Nanobody variants against an Actinomycetes Asp23 family protein

Target, an Asp23 family protein or possibly one domain of it: MTAAEAAEKIVGALESVDGLRPATWPVERTAAAVDLSPEVVRIRLIATRLPIPPLLDRATEVVRPVLAGTEWANARLRLVVTDLDGAAFA

Starting nanobody (VHH): EVQLLESGGGEVQPGGSLRLSCAASGFTLSDFSMSWYRQAPGKQREWVSTILRDGGITYAESVKGRFTISRDNAKNTLYLQMSSLRAEDTAVYYCAALKYLGWYNLERIYWGQGTLVTVKP

Structure prediction before any mutation:
């Protein structure tokens, strides 16, 4: 599985996490929110609900199975919330 | 000893259905994140679907709407109901139990032996 294919699968799995979405700026492609290396998989996210820590725990739970059995199975998973959507304050 | 045994594979026509089972022994299935993977000939193993310990479910985009993961805790068995099968779904299907050390670290993956699904062209 290529890094691009892995990024697409990760973004797809994250659709199940209500309250987070991939950060698509400055590049408007969802795969750009995901950077994969053997050591670290980094995912940039926008939170649309609070509180954030449970959302990140759920994101970890859905992403880890996607990476299992790949060259990134043992990479550290780094989730970075880069912004809050106004919906988080409703 | 943790053991996973898949069954239910076979030959099916395009558009057909199959139900895969994964019998777990040596652990309580609901204590683990349980997943299905598949490996087509000459390709790397790919993730298909996961049911989390709390019952949350995710699917790979390529199977969403066609496959349904479920579990029966009384029977300690994981299922994959497959419908609208296509030639590209031909693969050996594996169930897996993912064991974490703490919240974020994957410690070990327990794999089943696999069951072959063939969708005839």
């Amino acid at each position: 599985m290529t890094a691009a294919e892995a990024a697409e699968k990760i973004v797809g799995a994250l659709e199940s996490v209500d309250g987070l979405r991939p950060a698509t700026w400055p590049v408007e492609r969802t795969a750009a929110a995901v950077d994969l290396s053997p050591e670290v998989v980094r995912i940039r996210l926008i939170a649309t609900r609070l509180p954030i820590p449970p959302l990140l725990d759920r994101a970890t739970e859905v992403v880890r199975p996607v990476l299992a059995g790949t060259e990134w199975a043992n990479a550290r998973l780094r989730l970075v919330v880069t912004d809050l959507d106004g919906a988080a304050f409703a | 000893e943790v053991q996973l045994l898949e069954s239910g594979g076979g030959e099916v026509q395009p558009g057909g259905s199959l139900r895969l089972s994964c019998a777990a022994s040596g652990f309580t299935l609901s204590d683990f994140s349980m997943s299905w993977y598949r490996q087509a000939p000459g390709k790397q193993r790919e993730w298909v679907s996961t049911i989390l310990r709390d019952g949350g479910i995710t699917y790979a985009e390529s199977v969403k709407g066609r496959f349904t993961i479920s579990r029966d805790n009384a029977k300690n068995t994981l299922y994959l109901q497959m419908s609208s099968l296509r030639a590209e779904d031909t693969a050996v299907y594996y169930c897996a139990a993912l064991k974490y050390l703490g919240w974020y670290n994957l410690e070990r993956i327990y794999w089943g032996q696999g069951t072959l699904v063939t969708v005839k062209p």

The site is mostly helical, running from target Asp57 to Ala68. One end is charged, with target Asp57, Arg58 and Glu61. Beyond it, target Val62, Pro65, Val66 and Ala68 offer a nonpolar patch beside Arg64. The nanobody covers this stretch with its CDR2 and CDR3 loops and its framework, which also reaches target Met1 and Lys9.

All structures and binding effects described here are computed predictions, not laboratory measurements. Residues are numbered sequentially along each chain. Every mutation is made in the working design, meaning the best nanobody so far.

Mutant 1. Q: What is the effect of threonine in place of Tyr104, in CDR3? A: The mutation is predicted to be beneficial. Tyr104 hydrogen-bonds to target Asp57 and, through its backbone, to target Arg64. Threonine gives up both bonds and rests against target Thr60. A smaller uncharged side chain may fit this part of the helix better than an aromatic ring. Thr104 enters the working design.

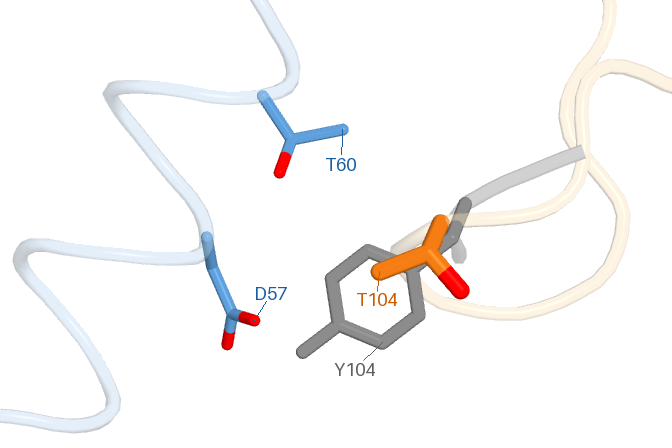
Threonine (orange) in place of Tyr104 (gray), with target Asp57 and Thr60 in blue. Only one of the repeated predictions is pictured each time, with dashes for its possible hydrogen bonds; a bond that most other predictions lack is treated as absent in the text.

Mutant 2. Q: How does isoleucine in place of Leu98, in CDR3, fare? A: It is predicted to be strongly deleterious. Leu98 lies against target Arg64 and Pro65, whereas the mutant cannot be placed reliably on the target. Isoleucine is the same size but branches nearer the backbone, so shape probably matters here. Leu98 stays.

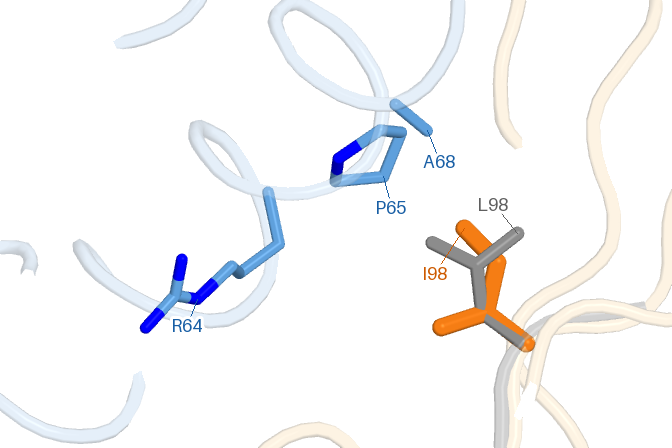
Isoleucine in place of Leu98, overlaid on the earlier pose, with target Arg64, Pro65 and Ala68.

Mutant 3. Q: What about arginine in place of Ser33, in CDR1? A: A strongly deleterious effect is predicted. Serine only grazes target Pro65, and with arginine no dependable binding arrangement emerges. A long, positive side chain may be crowded here or repelled by target Arg64. Ser33 is kept.

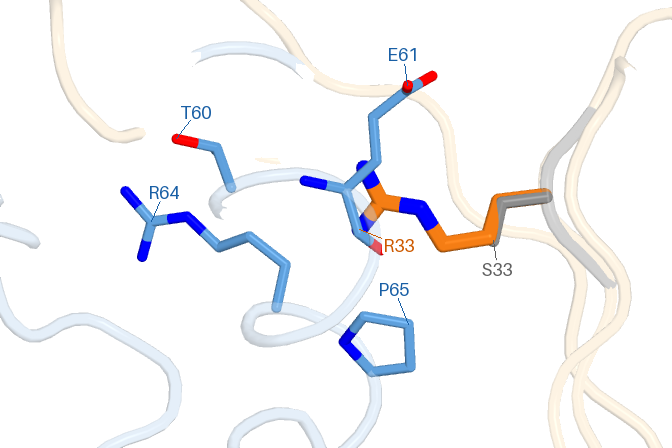
Arginine in place of Ser33, overlaid on the earlier pose, with target Thr60, Glu61, Arg64 and Pro65.

Mutant 4. Q: What follows from isoleucine in place of Thr58, in CDR2? A: This is predicted to be beneficial. Both residues sit against target Val62. Isoleucine keeps threonine's branching but trades the hydroxyl for more hydrocarbon, which plausibly suits a nonpolar partner. Ile58 is carried forward.

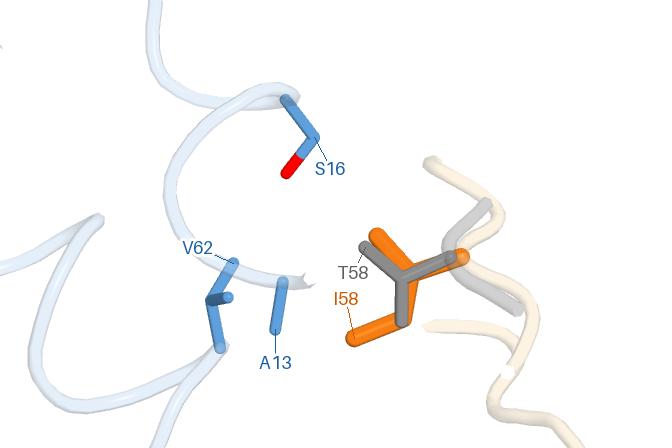
Isoleucine in place of Thr58, with target Ala13, Ser16 and Val62.

Mutant 5. Q: What does histidine in place of Trp103 do in CDR3? A: It is predicted to be beneficial. In the working design, tryptophan no longer has a steady partner, while histidine lightly touches target Asp57 and Glu61. A smaller, more polar ring may suit these acidic residues, though such faint contacts are thin evidence. His103 joins the working design.

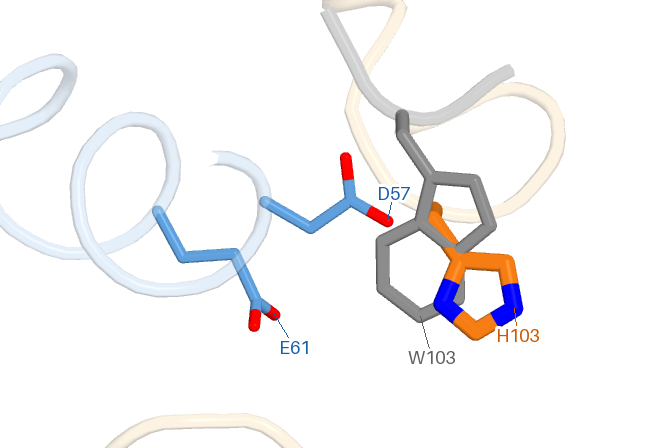
Histidine in place of Trp103, with target Asp57 and Glu61.

Mutant 6. Q: How does phenylalanine in place of Tyr100, in CDR3, compare? A: The change is predicted to be neutral. Either ring lies against target Arg64, suggesting that the hydroxyl adds little. Elsewhere, nanobody Lys64 gains a salt bridge to target Glu15 and His103 settles against target Asp57, while Leu98 loses target Arg64. The working design keeps Tyr100.

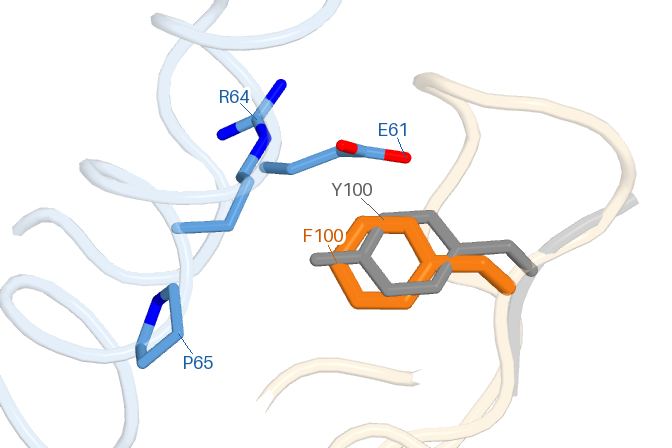
Phenylalanine in place of Tyr100, with target Glu61, Arg64 and Pro65.

Mutant 7. Q: What happens with aspartate in place of Ile58, in CDR2, and serine in place of Glu107, in CDR3? A: The pair is predicted to be strongly deleterious. Isoleucine's packing against target Val62 gives way to glancing contacts with target Ala13, Ser16 and Val62, although nanobody Gln44 gains packing against target Met1. Position 107 has no steady contact either way. A charge beside the valine is a plausible cause, but the two effects cannot be separated. Neither mutation is kept.

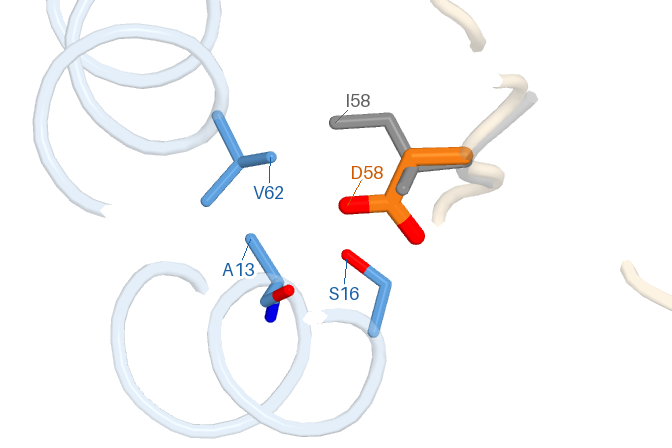
Aspartate in place of Ile58, with target Ala13, Ser16 and Val62.

Mutant 8. Q: What is the effect of aspartate in place of Leu106, in CDR3? A: It is predicted to be strongly deleterious. Leu106 leans on target Arg64, and the mutant has no trustworthy pose. Although aspartate could pair with arginine's charged tip, leucine may be covering its hydrocarbon stem, a job that a short acid does poorly. Leu106 remains.

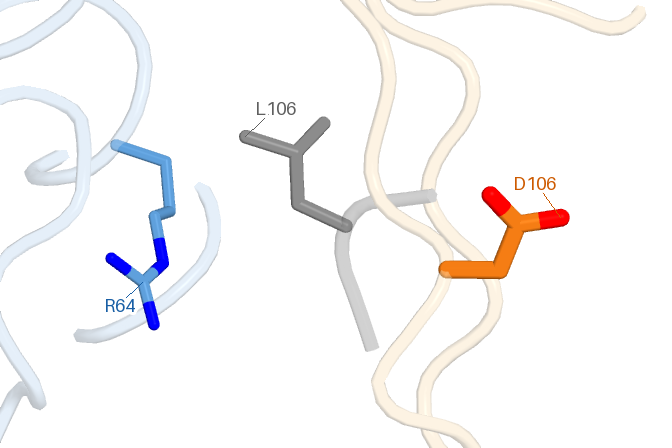
Aspartate in place of Leu106, overlaid on the earlier pose, with target Arg64.

Mutant 9. Q: What about glutamate in place of Tyr100, in CDR3? A: The predicted effect is deleterious. Tyrosine rests on target Arg64, but glutamate merely brushes target Glu61 and Arg64. Nanobody Thr104 trades its packing on target Asp57 and Thr60 for a backbone hydrogen bond to target Arg64, and nanobody Trp111 loses target Ala68. Since phenylalanine is tolerated, the ring seems more useful than an opposite charge. Tyr100 stays.

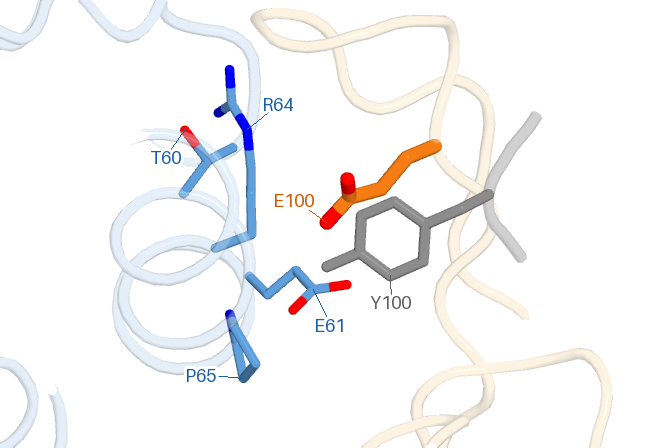
Glutamate in place of Tyr100, with target Thr60, Glu61, Arg64 and Pro65.

Mutant 10. Q: How does serine in place of Leu98, in CDR3, fare? A: This mutation is predicted to be strongly deleterious. Serine keeps neither of leucine's contacts with target Arg64 and Pro65. In the same loop, Thr104 loses target Asp57 and Thr60 and Leu106 loses target Arg64, though His103 gains target Thr60. With isoleucine also disfavored, leucine's bulk and shape both appear to help seat CDR3. Leu98 is retained.

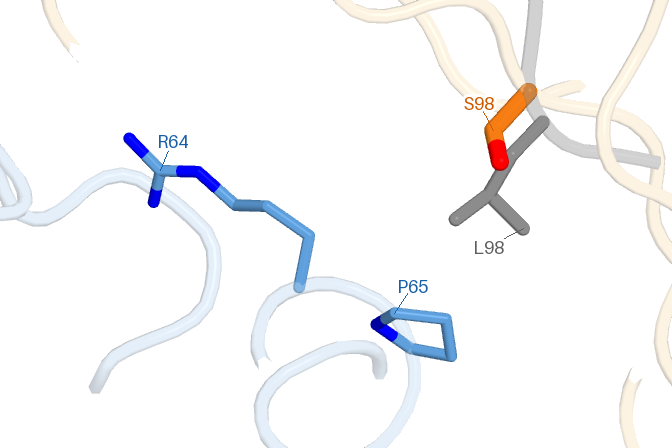
Serine in place of Leu98, with target Arg64 and Pro65.

Mutant 11. Q: What does leucine in place of Ile109 do in CDR3? A: It is predicted to be strongly deleterious. Both side chains meet target Ala68, so the local contact does not explain the result. However, framework Tyr37 loses its packing on target Pro65, and Thr104 loses target Asp57 and Thr60. Altered branching may shift how the whole nanobody sits. Ile109 stays.

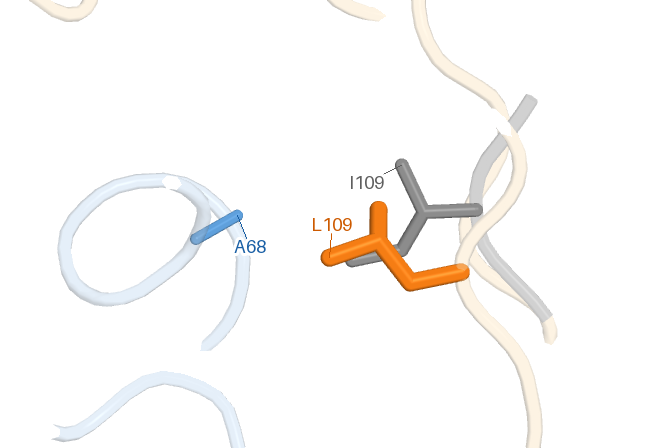
Leucine in place of Ile109, with target Ala68.

Mutant 12. Q: What follows from leucine in place of Thr104, in CDR3? A: A neutral effect is predicted. Leucine keeps threonine's contacts with target Asp57 and Thr60 and adds target Glu61. The position seems to accept either uncharged side chain, and extra hydrocarbon beside an acid may offer little. The working design keeps Thr104.

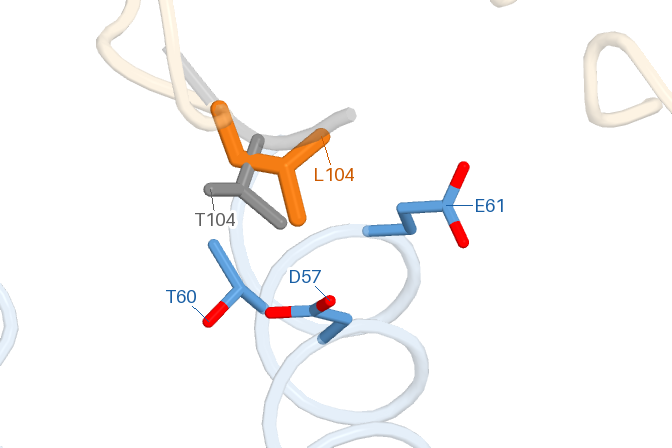
Leucine in place of Thr104, with target Asp57, Thr60 and Glu61.

Mutant 13. Q: How does alanine in place of Leu52, in CDR2, compare? A: It is predicted to be deleterious. Leucine spans target Arg58 and Glu61, while alanine reaches only the latter. Nanobody Thr104 loses target Asp57, and Trp111 loses target Ala68 and Gly69. New packing of Tyr100 on target Glu61 and a backbone hydrogen bond from Thr104 to target Arg64 apparently fail to make up for the lost coverage. Leu52 remains.

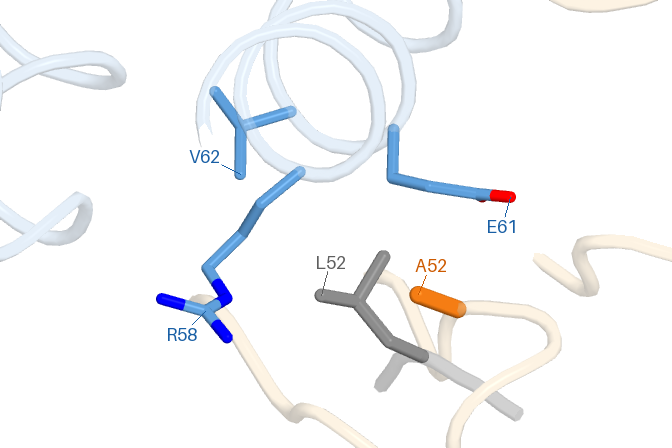
Alanine in place of Leu52, with target Arg58, Glu61 and Val62.

Mutant 14. Q: What happens with leucine in place of Ile58, in CDR2, and methionine in place of Ile109, in CDR3? A: Together they are predicted to be strongly deleterious. The positions still meet target Val62 and Ala68, respectively. Yet nanobody Tyr37 loses packing on target Pro65, Leu52 loses target Arg58, and His103 takes over target Asp57 from Thr104. Both mutations remove a branch near the backbone, which may matter as in mutant 11, but neither can be singled out. Both isoleucines stay.

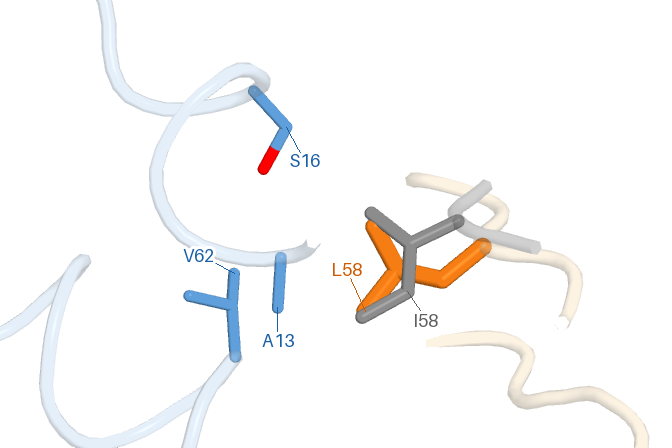
Leucine in place of Ile58, with target Ala13, Ser16 and Val62.

Mutant 15. Q: What is the effect of glutamate in place of Thr104, in CDR3? A: The mutation is predicted to be deleterious. Packing against target Asp57 and Thr60 is replaced by a hydrogen bond from the residue's backbone to target Arg64. Repulsion from target Asp57 and Glu61 may push the acidic side chain away. Thr104 is kept.

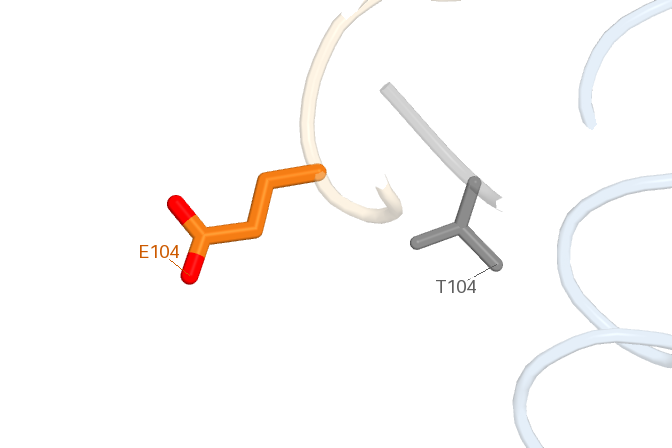
Glutamate in place of Thr104, with the earlier nanobody overlaid on the new pose and no target residue near enough to draw.

Mutant 16. Q: What about glutamine in place of Asp54, in CDR2, with histidine in place of Leu106, in CDR3? A: The combination is predicted to be strongly deleterious. In the working design, Asp54 forms a salt bridge with target Arg58 and Leu106 lies against target Arg64. The mutant's position on the target is uncertain. Losing the charge, the aliphatic packing or both could be responsible, and neither mutation is adopted.

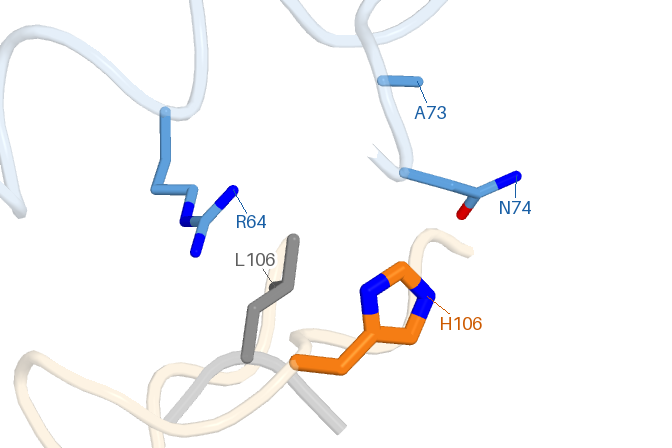
Histidine in place of Leu106, overlaid on the earlier pose, with target Arg64, Ala73 and Asn74.

Mutant 17. Q: How do leucine in place of Arg53 and arginine in place of Ile58, both in CDR2, fare? A: They are predicted to be strongly deleterious. Arg53 forms a salt bridge with target Glu61 and Ile58 covers target Val62, whereas the mutant yields no reliable complex. It removes a paired charge and puts a new one by a nonpolar surface, and either change might suffice. The working design is unchanged.

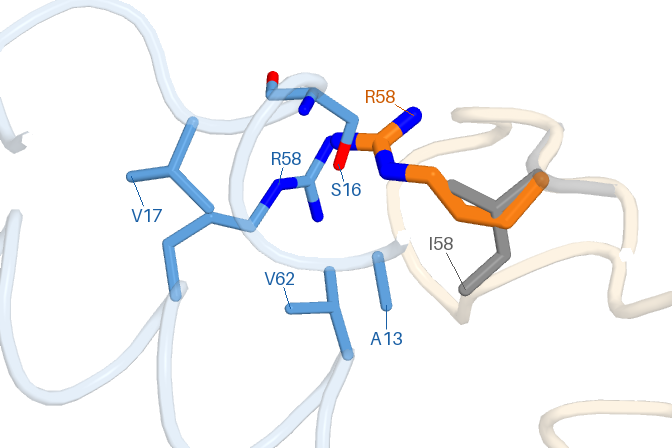
Arginine in place of Ile58, overlaid on the earlier pose, with target Ala13, Ser16, Val17, Arg58 and Val62.

Mutant 18. Q: What happens with glycine in place of Ser35, in CDR1, and lysine in place of His103, in CDR3? A: The pair is predicted to be beneficial. Glycine gives up serine's faint touch on target Pro65, lysine grazes target Asp57 and Glu61 as histidine does, and nanobody Leu52 loses target Arg58. These contacts do not explain the gain. Lysine may complement the nearby acids, or glycine may make room, but neither is tested alone. Both are carried forward.

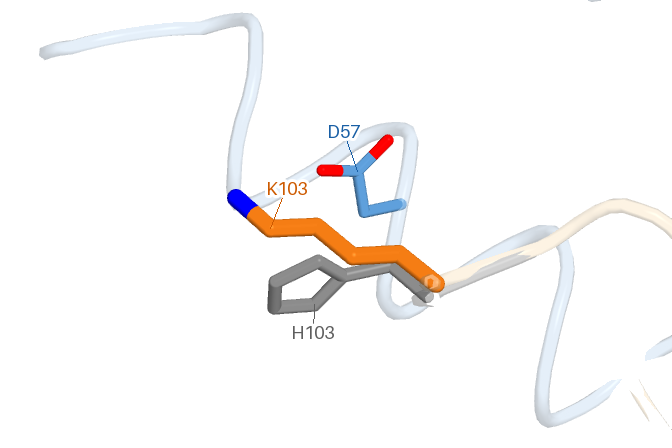
Lysine in place of His103, with target Asp57.

The best design overall is mutant 18: EVQLLESGGGEVQPGGSLRLSCAASGFTLSDFSMGWYRQAPGKQREWVSTILRDGGIIYAESVKGRFTISRDNAKNTLYLQMSSLRAEDTAVYYCAALKYLGKTNLERIYWGQGTLVTVKP

It has glycine in place of Ser35, isoleucine in place of Thr58, lysine in place of Trp103 and threonine in place of Tyr104. Together these are predicted to be strongly beneficial relative to the start, and the interface is modelled with confidence.

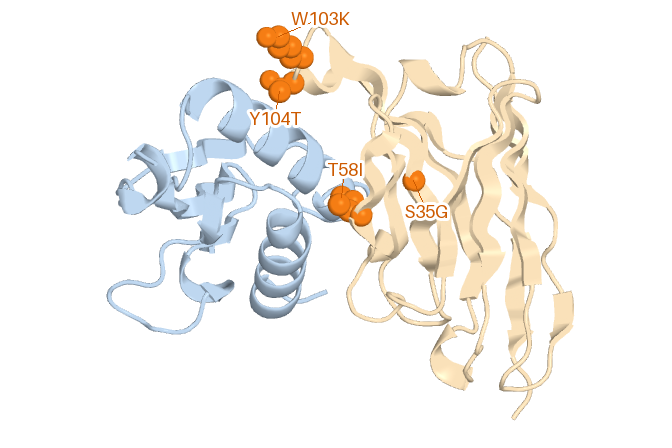
The final complex, with the target pale blue, the nanobody pale orange and side chains that differ from the start as orange spheres.

On the target's nonpolar patch, the predictions favor closely fitted hydrophobic side chains: isoleucine at nanobody position 58 against target Val62, leucine at 98 against target Arg64 and Pro65, and isoleucine at 109 against target Ala68. Target Arg64 appears best served by packing, from an aromatic ring at 100 and leucine at 106. Nanobody Tyr37, Trp47, Thr50 and Trp111 complete the cover, while Gln44 hydrogen-bonds to the backbone of target Met1 and Glu46 pairs with target Lys9. No alternatives to these supporting residues are tested.

At the charged end, the predictions favor keeping leucine at 52 and the salt bridges from nanobody Arg53 to target Glu61 and Asp54 to target Arg58, although each bridge is altered only in a double mutant. They also favor threonine or leucine at 104, and histidine at 103 or, better, lysine there together with glycine at 35. They disfavor acids at 100, 104 and 106, arginine at 33, small residues at 52 and 98, and probably either charge at 58. At 98 and 109, even an exchange between leucine and isoleucine is predicted to be costly.